# Reshaping an antibody interface against glutamyl-tRNA amidotransferase

The starting design is an antibody Fv set against helices of glutamyl-tRNA amidotransferase from a Marinimicrobia bacterium, possibly just one domain of the protein. Every structure and binding outcome here is a computer prediction, not a measurement.

Target: MIDNIKVHLKNAMVNKDKNRITALRNIIAKLKAKEIEKKENLSDAESLKVLQSMGKQLKESISQFTKGNRKDLADKEQEELDILNEFLPTPLSEAEMSIIIDEVINSINATSMSDMGKVMGMSIAKMEGRGDGALISKIVKDKLS

Starting design: VH: EVQLQQSGAELVRPGALVKLSCKASGFIIDYSFIHWVKQRPEQGLELIGWIFPSDGDTIYDPKFQDKASITADTSSNTAYLQLSSLTSEDTAVYYCARSYGLNFDYWGQGTTLTVSS VL: DIKMTQSPSSMSASLGESVTITCKASRDIGLFLSWYQQKPWKSPKTLIYYTSNLADGVPSRFSGSGSGQDYSLTISSLESDDTATYYCLQQNDAVGTFGSGTKLELK

Backbone model:
């Protein structure tokens, strides 16, 4: 995965796309840090986990900046997230997440807030990294209220 | 970048009330689950309860239902644990932790509470 | 109330070995079991959730398995940094229950 991202970085440098260069360098740096920790190259699966973690952090940053009325910073983080998403599986829509959550709720006959941990855990596992934790919890809370 | 920063150590007398804080940065607590955990050296780890900060709904372990009160202030991005009628049994380290379901992915650094007679 | 019986309570092992820590629940908890590592004077760190899912940043030499009432954490290729106390946590209930812990020391 790193080699593919490096090709994209070289193209961004040729095109003088400063924001894209910065985003791709951040991704490479994060992957490299994990390779140094492991003391060997990452598999594609390991690389995807690193990118998914970066995506979660960016989404949380965007929410924090939006809550603080810092649209300028939220937009900057959103641009980095959009570039990161080019290398990730397509995120689930709210409708797609809702379908999976309904399946889980029905499978264990979940009825109340006491079941939220189980519903959340099973739903996130079924979504295979394509779901948004904060949105899942909001949907689950609404369905179990 | 995600952090849970807990308030400082407390030394209090029996019968008192204390309020511990857990301030989040790098995420909005509204739609996360914030858990509180008690740790005594001889007793290991105990879950006290958790809160869904968006609407303030809480669930407590029955052992703590008359001892603990968990609240959150979404405008300050902070969760709180209030402990009442303190005794020596309440001497412990208290942690906050974030989850989305079953994964406690971030923990605060802990707050030491000492109740001395 | 679900009781978690964790064993062993303590153990020693050599670098490069594999060890297995077990938890037994007093009743069926499905896949709602997690594993935590805690070093002295540090916060717990999540290793495994939903029985077998690695938490972010946890190396693959940690693995979890089990179902029903019987669960295991396996640590392969032990490193000196693995000296810690390990806890299981059942989350089948609205508020879960930790195991009593396993203290692992590297020789």
């Amino acid at each position: 995965m790193i080699d593919n991202i490096k090709v994209h970085l070289k193209n961004a440098m040729v095109n003088k796309d400063k924001n894209r260069i910065t985003a791709l360098r951040n991704i490479i740096a994060k992957l490299k840090a994990k390779e140094i920790e492991k003391k060997e190259n990452l598999s594609d699966a390991e690389s995807l986990k690193v990118l998914q973690s970066m995506g979660k952090q960016l989404k949380e940053s965007i929410s924090q900046f939006t809550k603080g009325n810092r649209k300028d910073l939220a937009d900057k983080e959103q641009e980095e997230l959009d570039i990161l998403n080019e290398f990730l599986p397509t995120p689930l829509s709210e409708a797609e997440m809702s379908i999976i959550i309904d399946e889980v709720i029905n499978s264990i006959n979940a009825t109340s807030m006491s079941d939220m941990g189980k519903v959340m855990g099973m739903s996130i596992a079924k979504m295979e990294g394509r779901g948004d934790g904060a949105l899942i919890s909001k949907i689950v809370k609404d369905k179990l209220s | 970048e995600v952090q849970l920063q807990q308030s400082g150590a407390e030394l209090v007398r029996p019968g008192a009330l204390v309020k511990l804080s857990c301030k989040a940065s790098g995420f909005i607590i509204d739609y996360s689950f914030i858990h509180w955990v008690k740790q005594r050296p001889e007793q290991g780890l105990e879950l006290i309860g958790w809160i869904f900060p968006s609407d303030g709904d809480t669930i407590y372990d029955p052992k703590f239902q008359d001892k603990a009160s968990i609240t959150a202030d979404t405008s300050s991005n902070t969760a709180y644990l209030q402990l009442s009628s303190l005794t020596s049994e309440d001497t412990a380290v208290y942690y906050c932790a974030r989850s989305y379901g079953l994964n406690f992915d971030y923990w605060g650094q802990g707050t030491t509470l000492t109740v001395s007679s | 109330d679900i009781k978690m019986t964790q064993s062993p309570s303590s153990m020693s092992a050599s670098l490069g070995e594999s060890v297995t820590i077990t938890c037994k629940a007093s009743r069926d908890i499905g896949l709602f079991l997690s594993w935590y590592q805690q070093k002295p004077w540090k916060s717990p760190k999540t290793l495994i959730y939903y029985t077998s899912n690695l938490a972010d940043g946890v190396p693959s030499r940690f693995s979890g398995s089990g179902s029903g009432q019987d669960y295991s954490l396996t640590i392969s290729s032990l490193e000196s940094d693995d000296t810690a106390t390990y806890y299981c946590l059942q989350q089948n209930d609205a508020v879960g229950t930790f195991g009593s812990g396993t203290k692992l020391e590297l020789k």

H: and L: mark the binder's heavy and light chains, and unprefixed residues are the target's. Numbering is sequential along each chain, not by an antibody scheme.

CDR-H1 reaches from Glu60 and Lys67 to Ala134 and Lys138. CDR-H2 meets Met113 and Lys141, CDR-H3 lies over Gly117, Gly121 and Gly133, and the light chain covers Ser114, Lys118 and Met122. This design is the first running best.

## Variant 1

Q: How does H:Asp57Leu + H:Ser99Tyr + L:Leu31Lys + L:Ala94Glu look for predicted binding?

A: Very poor; it deteriorates sharply, and no reliable pose emerges. Leucine cannot keep the salt bridge from H:Asp57 in CDR-H2 to Lys141, and glutamate brings charge to where L:Ala94 rests on Ser114. The other two positions had no stable contacts. No single replacement can be blamed.

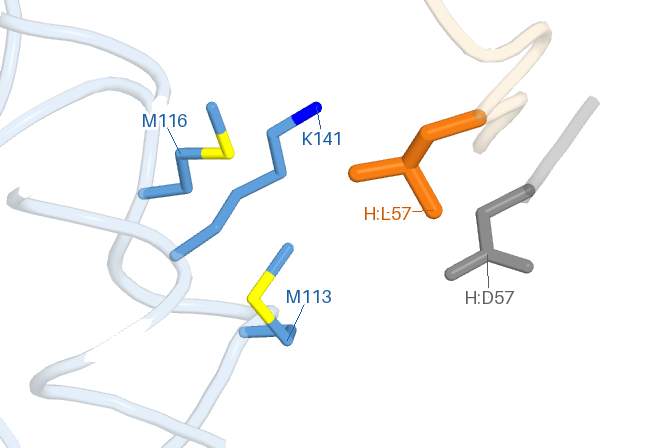
H:Asp57Leu beside Met113, Met116 and Lys141, with the old side chain gray, the new one orange and target residues blue. Only one of the repeated predictions is pictured each time, with dashes for its possible hydrogen bonds; only those that persist from model to model count as bonds in the text.

## Variant 2

Q: Does H:Tyr100Asn leave the target bound more firmly in the prediction?

A: No, far less firmly. The CDR-H3 tyrosine lies against Gly133 and Ala134, and with asparagine the pose becomes uncertain. These small residues expose a largely nonpolar surface that a short, polar amide probably covers badly.

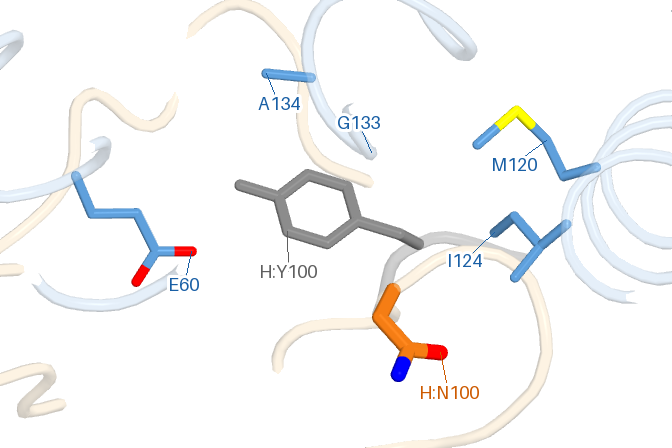
H:Tyr100Asn laid onto the earlier pose, near Met120, Ile124, Gly133 and Ala134.

## Variant 3

Q: Is predicted binding lower or higher after H:Gly26His?

A: Neither; essentially the same. This CDR-H1 glycine only grazes Glu60 and Ser61. Histidine also brushes Gln64, apparently too lightly to matter.

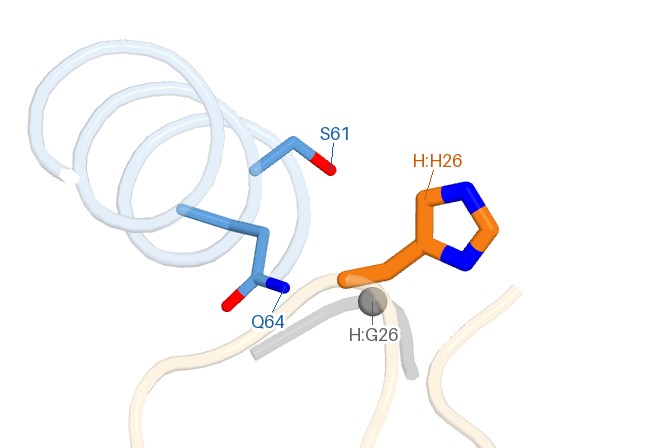
H:Gly26His beside Ser61 and Gln64.

## Variant 4

Q: What is the predicted outlook for H:Phe27Asn?

A: Poor; binding weakens. The CDR-H1 phenylalanine rests against Glu60, and asparagine yields no dependable pose. It seems to give up that packing without supplying a useful substitute.

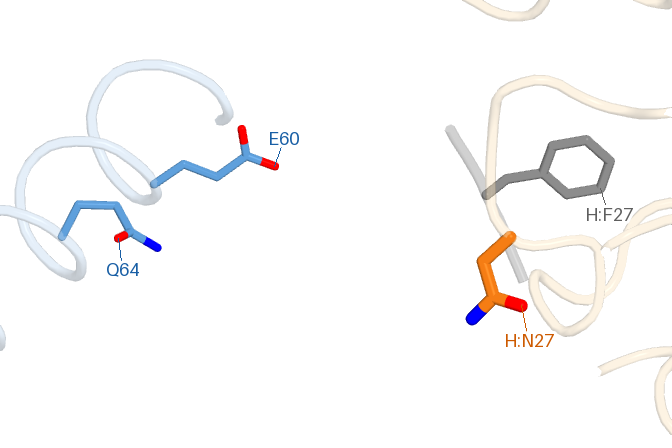
H:Phe27Asn beside Glu60 and Gln64.

## Variant 5

Q: Is H:Phe33Arg + H:Asp57Ser + H:Tyr106Ala + L:Tyr50Asp expected to hold the target more firmly?

A: No, much less firmly, and the pose is unresolved. Charges replace the rings of H:Phe33, against Met116 and Met120, and L:Tyr50, against Met122. The Lys141 salt bridge and H:Tyr106's hydrogen bond to Gln57 also lose their binder side chains. Charge against methionines is a plausible problem, though it is not tested alone.

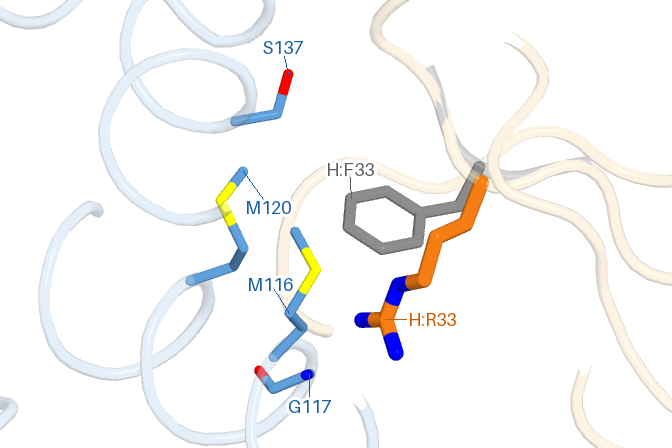
H:Phe33Arg laid onto the earlier pose, near Met116, Gly117, Met120 and Ser137.

## Variant 6

Q: Does H:Gly26Asn lower or raise modelled binding?

A: Neither, to any real extent. Asparagine makes no lasting contact, and glycine's faint touch on Glu60 and Ser61 is apparently dispensable.

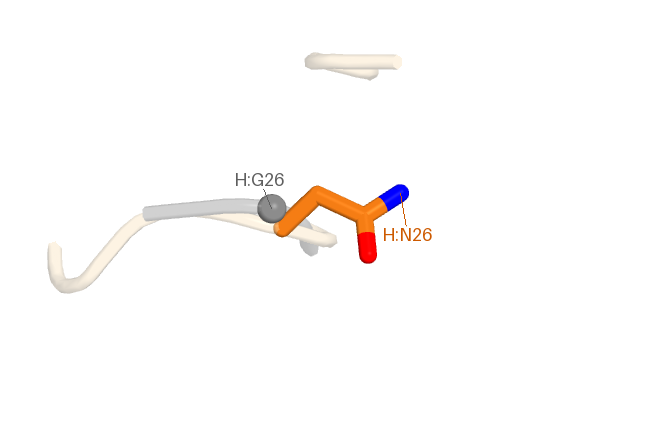
H:Gly26Asn, with no target residue near enough to draw.

## Variant 7

Q: How does predicted binding fare with H:Phe27Tyr + H:Asp55Phe + H:Asp57Thr + L:Phe32Gly?

A: Very badly, with no trustworthy pose. Both CDR-H2 aspartates that pair with Lys141 disappear, as does the CDR-L1 ring against Lys118 and Met122, while the ring beside Glu60 gains a hydroxyl. These effects cannot be separated.

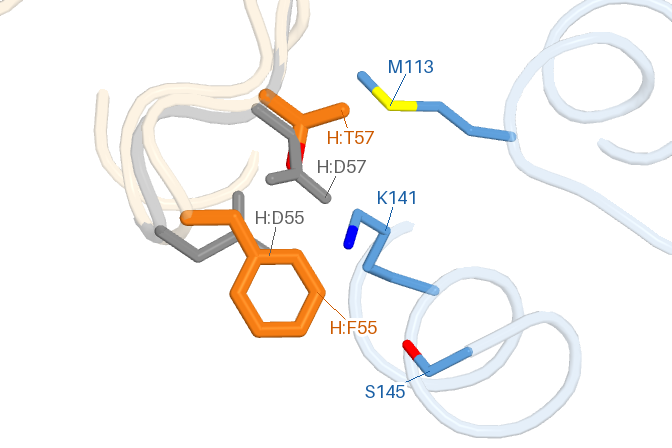
H:Asp55Phe + H:Asp57Thr laid onto the earlier pose, near Met113, Lys141 and Ser145.

## Variant 8

Q: Does H:Tyr100Lys give a firmer predicted grip than the running best?

A: No, a far weaker one, and the binder finds no clear placement. Lysine is long enough to suggest that reach alone is insufficient: the patch at Gly133 and Ala134 probably disfavors its charged tip.

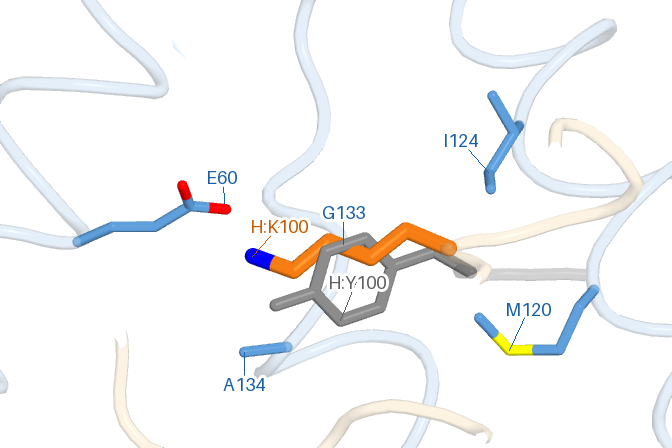
H:Tyr100Lys laid onto the earlier pose, near Met120, Ile124, Gly133 and Ala134.

## Variant 9

Q: Is computed binding lower or higher after H:Asp55Gly?

A: Higher, and this becomes the running best. Glycine gives up a salt bridge and merely skims Lys141, but H:Asp57 keeps its own. H:Phe52 gains packing on Met113, L:Asp56 pairs with Lys56, and L:Asn92 hydrogen-bonds to Lys118. Meanwhile H:Ile59 leaves Met113 and H:Leu102 leaves Gly117. Glycine may let CDR-H2 settle differently, with one aspartate sufficient for Lys141.

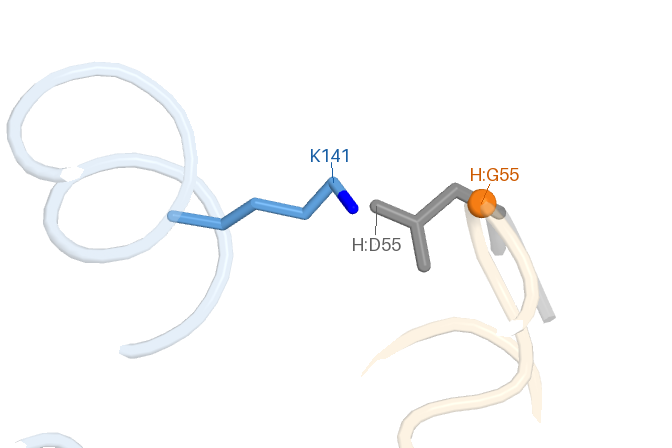
H:Asp55Gly beside Lys141.

## Variant 10

Q: How does H:Phe33Trp + H:Asp57Val + H:Ile59Tyr + H:Tyr100Val look in the prediction?

A: Very poor; binding falls steeply and the pose is uncertain. Larger rings arrive by Met116 and Ser114, a short valine faces Gly133 and Ala134, and the remaining salt bridge to Lys141 is removed. Crowding, lost coverage or lost charge could each contribute.

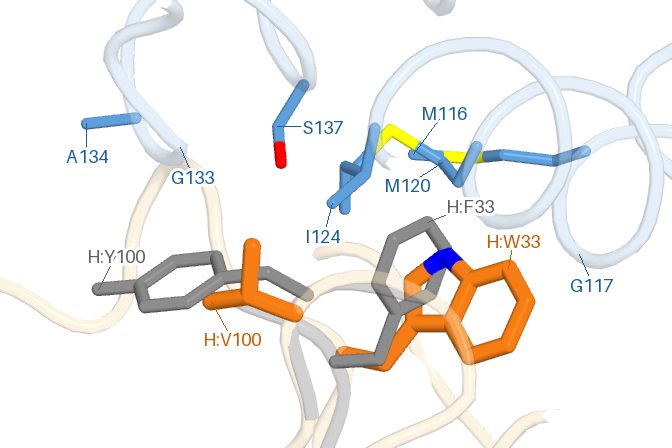
H:Phe33Trp + H:Tyr100Val near Met116, Met120, Gly133 and Ala134.

## Variant 11

Q: Is the target predicted to be held more firmly with H:Gly101Ala?

A: No, far less firmly. This CDR-H3 glycine sits lightly against Gly117, Met120 and Gly121. Alanine packs against Met120, but L:Asn92 loses its hydrogen bond to Lys118. Even one methyl group may be too much where loop and helix approach so closely, or the loop may need glycine's backbone freedom.

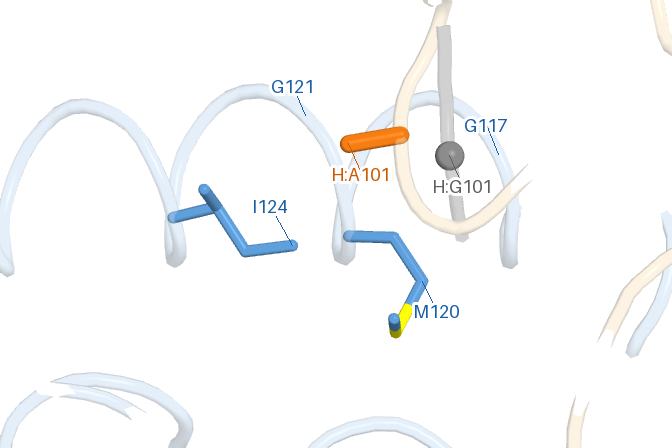
H:Gly101Ala beside Gly117, Met120, Gly121 and Ile124.

## Variant 12

Q: Does predicted binding fall or rise with H:Phe27Thr?

A: It rises, so this joins H:Asp55Gly in the running best. Threonine keeps the packing on Glu60 and adds a hydrogen bond to it, plus a backbone hydrogen bond to Gln64. H:Val2 now meets Glu60 and H:Tyr100 meets Met120, although H:Arg98 nears the like-charged Lys56 and the L:Asn92 bond is lost. Asparagine's result suggests that polarity alone is not enough; threonine's compact pairing of hydroxyl and methyl seems to fit.

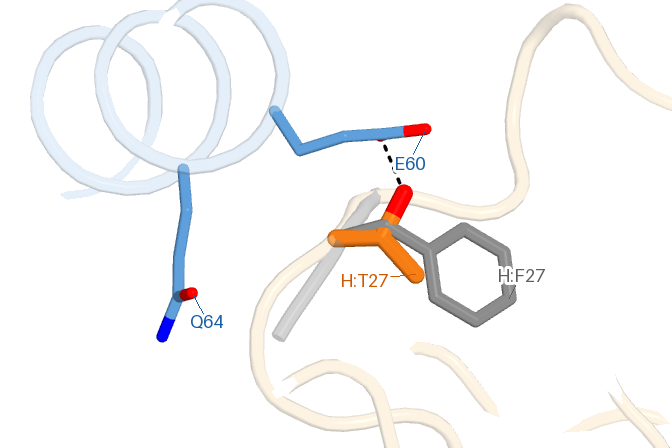
H:Phe27Thr beside Glu60 and Gln64.

## Variant 13

Q: What are the predicted prospects for H:Phe52Leu?

A: Unremarkable, with binding about unchanged and the running best retained. The CDR-H2 ring touches Met113, Met116, Ser137 and Lys141, whereas leucine reaches only Lys141. H:Thr27's packing on Glu60 and H:Ser54's backbone bond to Lys141 also go. H:Tyr31 gains packing on Ser137, but the contacts do not fully explain the tolerance.

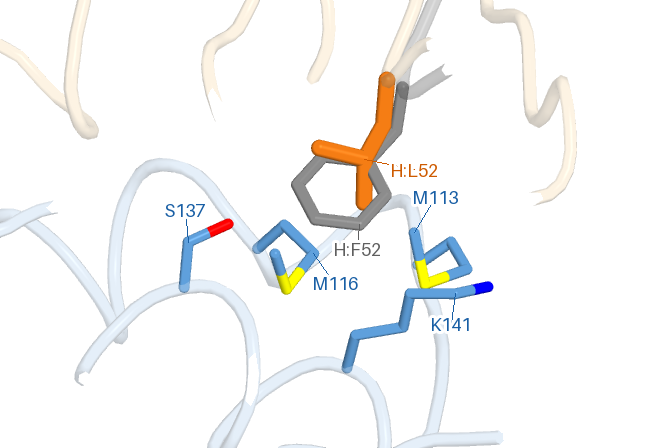
H:Phe52Leu beside Met113, Met116, Ser137 and Lys141.

## Variant 14

Q: Does H:Gly26Arg tighten the modelled hold on the target?

A: No, it loosens it. In the running best, this glycine's backbone hydrogen-bonds to Gln64. Arginine makes no stable contact, the pose shifts, and H:Val2 and H:Thr27 lose Glu60. New packing by H:Tyr31 on Ser137 and Lys141, and by H:Tyr100 on Ile124, does not compensate. The position may be less forgiving beside threonine, or arginine may be more disruptive than histidine or asparagine.

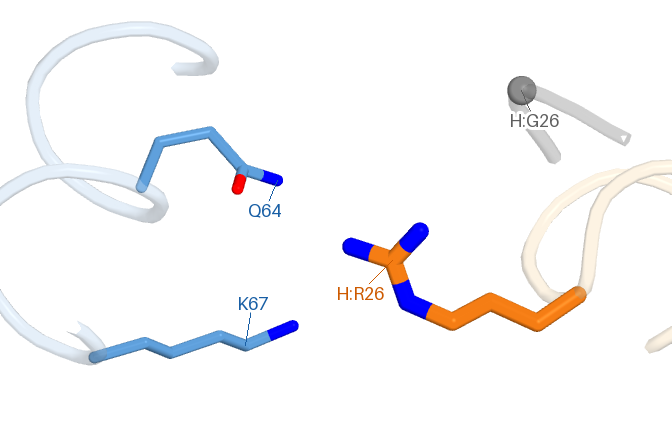
H:Gly26Arg near Gln64 and Lys67, with the old binder laid onto the new pose.

## Variant 15

Q: Is expected binding lower or higher after H:Ile28Leu + H:Ile59Val + H:Tyr100Asp + H:Leu102Asn?

A: Far lower. The binder adopts a different pose, and none of the four positions keeps a stable contact. Before, H:Ile28 lay against Ser63, Gln64 and Lys67, H:Ile59 against Ser114, and the CDR-H3 pair across Gly117, Met120, Gly121, Gly133 and Ala134. Making that pair polar is a likely but unisolated cause.

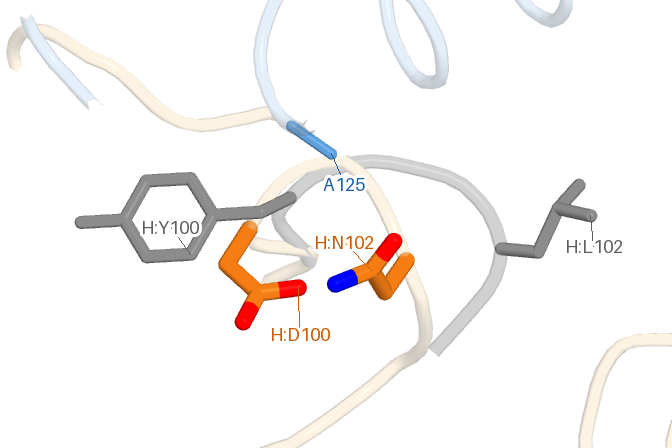
H:Tyr100Asp + H:Leu102Asn near Ala125, with the old binder laid onto the new pose.

## Variant 16

Q: How does H:Tyr31Val look for computed binding?

A: Poor; binding declines. Valine preserves this CDR-H1 position's packing on Ala134 and Lys138 and its backbone bond to Ser137, while H:Val2 loses Glu60. The contacts explain little, though a ring may cover this surface more fully.

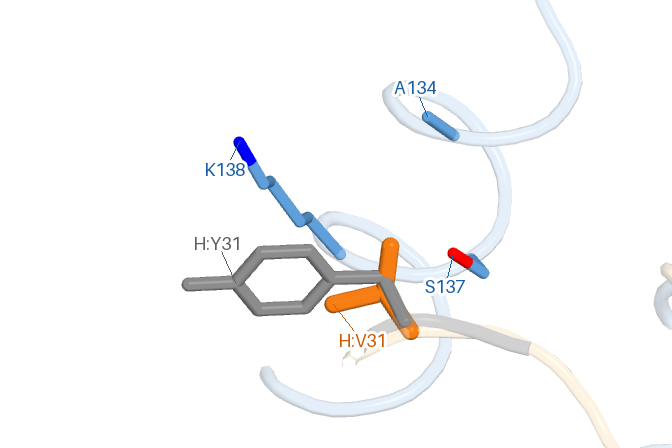
H:Tyr31Val beside Ala134, Ser137 and Lys138.

## Variant 17

Q: Does H:Phe33Leu + H:Phe52Tyr + H:Thr58Tyr + H:Tyr100Met leave the target bound more firmly in the model?

A: Yes, more firmly, and all four are carried forward. H:Leu33 stays against Met116. H:Tyr52 still packs on Met113, Met116 and Lys141 and now hydrogen-bonds to Ser137. H:Met100 covers Met120 and Gly133 but not Ala134, suggesting that a long nonpolar chain can replace the ring. Position 58 has no stable contact before or after. L:Asp56 gains a hydrogen bond to Ser53, while H:Ser54 loses its bond to Lys141. The credit belongs to the set.

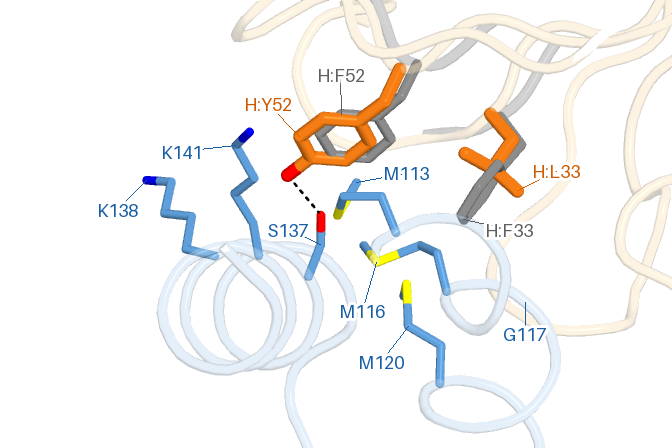
H:Phe52Tyr + H:Phe33Leu near Met113, Met116, Met120, Ser137 and Lys141.

## The final design

The best design overall is variant 17, carrying H:Phe27Thr + H:Phe33Leu + H:Phe52Tyr + H:Asp55Gly + H:Thr58Tyr + H:Tyr100Met. It is predicted to bind far better than the start, with a confidently modelled interface.

Final design: VH: EVQLQQSGAELVRPGALVKLSCKASGTIIDYSLIHWVKQRPEQGLELIGWIYPSGGDYIYDPKFQDKASITADTSSNTAYLQLSSLTSEDTAVYYCARSMGLNFDYWGQGTTLTVSS VL: DIKMTQSPSSMSASLGESVTITCKASRDIGLFLSWYQQKPWKSPKTLIYYTSNLADGVPSRFSGSGSGQDYSLTISSLESDDTATYYCLQQNDAVGTFGSGTKLELK

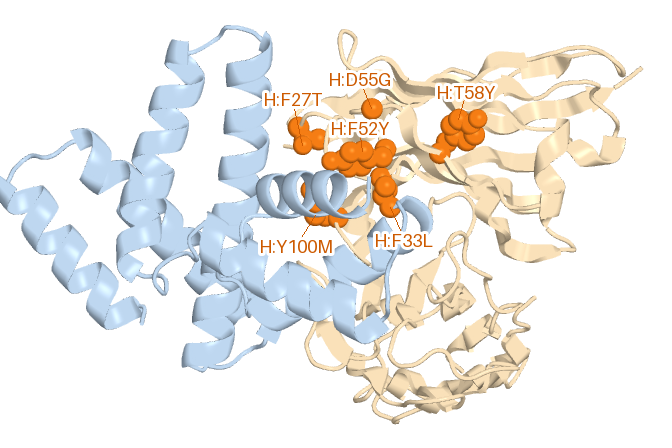
The final complex, with the target pale blue, the binder pale orange and side chains that differ from the start as orange spheres.

## What this target wants

The predictions favor nonpolar cover for the methionine- and glycine-rich surface: methionine or tyrosine at heavy position 100, H:Leu33 on Met116, H:Leu102 over Gly117 and Gly121, and L:Phe32 and L:Tyr50 on Met122. H:Gly101 is best left without a side chain, and H:Tyr31 is preferred to valine.

Around that surface, they favor well-placed polar partners: H:Thr27 and H:Arg98 for Glu60, H:Asp30 for Lys67, H:Tyr52 for Ser137, and H:Asp57 for Lys141, with glycine at heavy position 55. Many of these contacts are never tested singly, so their individual worth remains an inference.

They argue against asparagine or charge at heavy position 100, asparagine at 27, arginine at 26 beside H:Thr27, and probably charges against the methionines. An extra contact is no guarantee of better predicted binding, and giving up a salt bridge can pay off.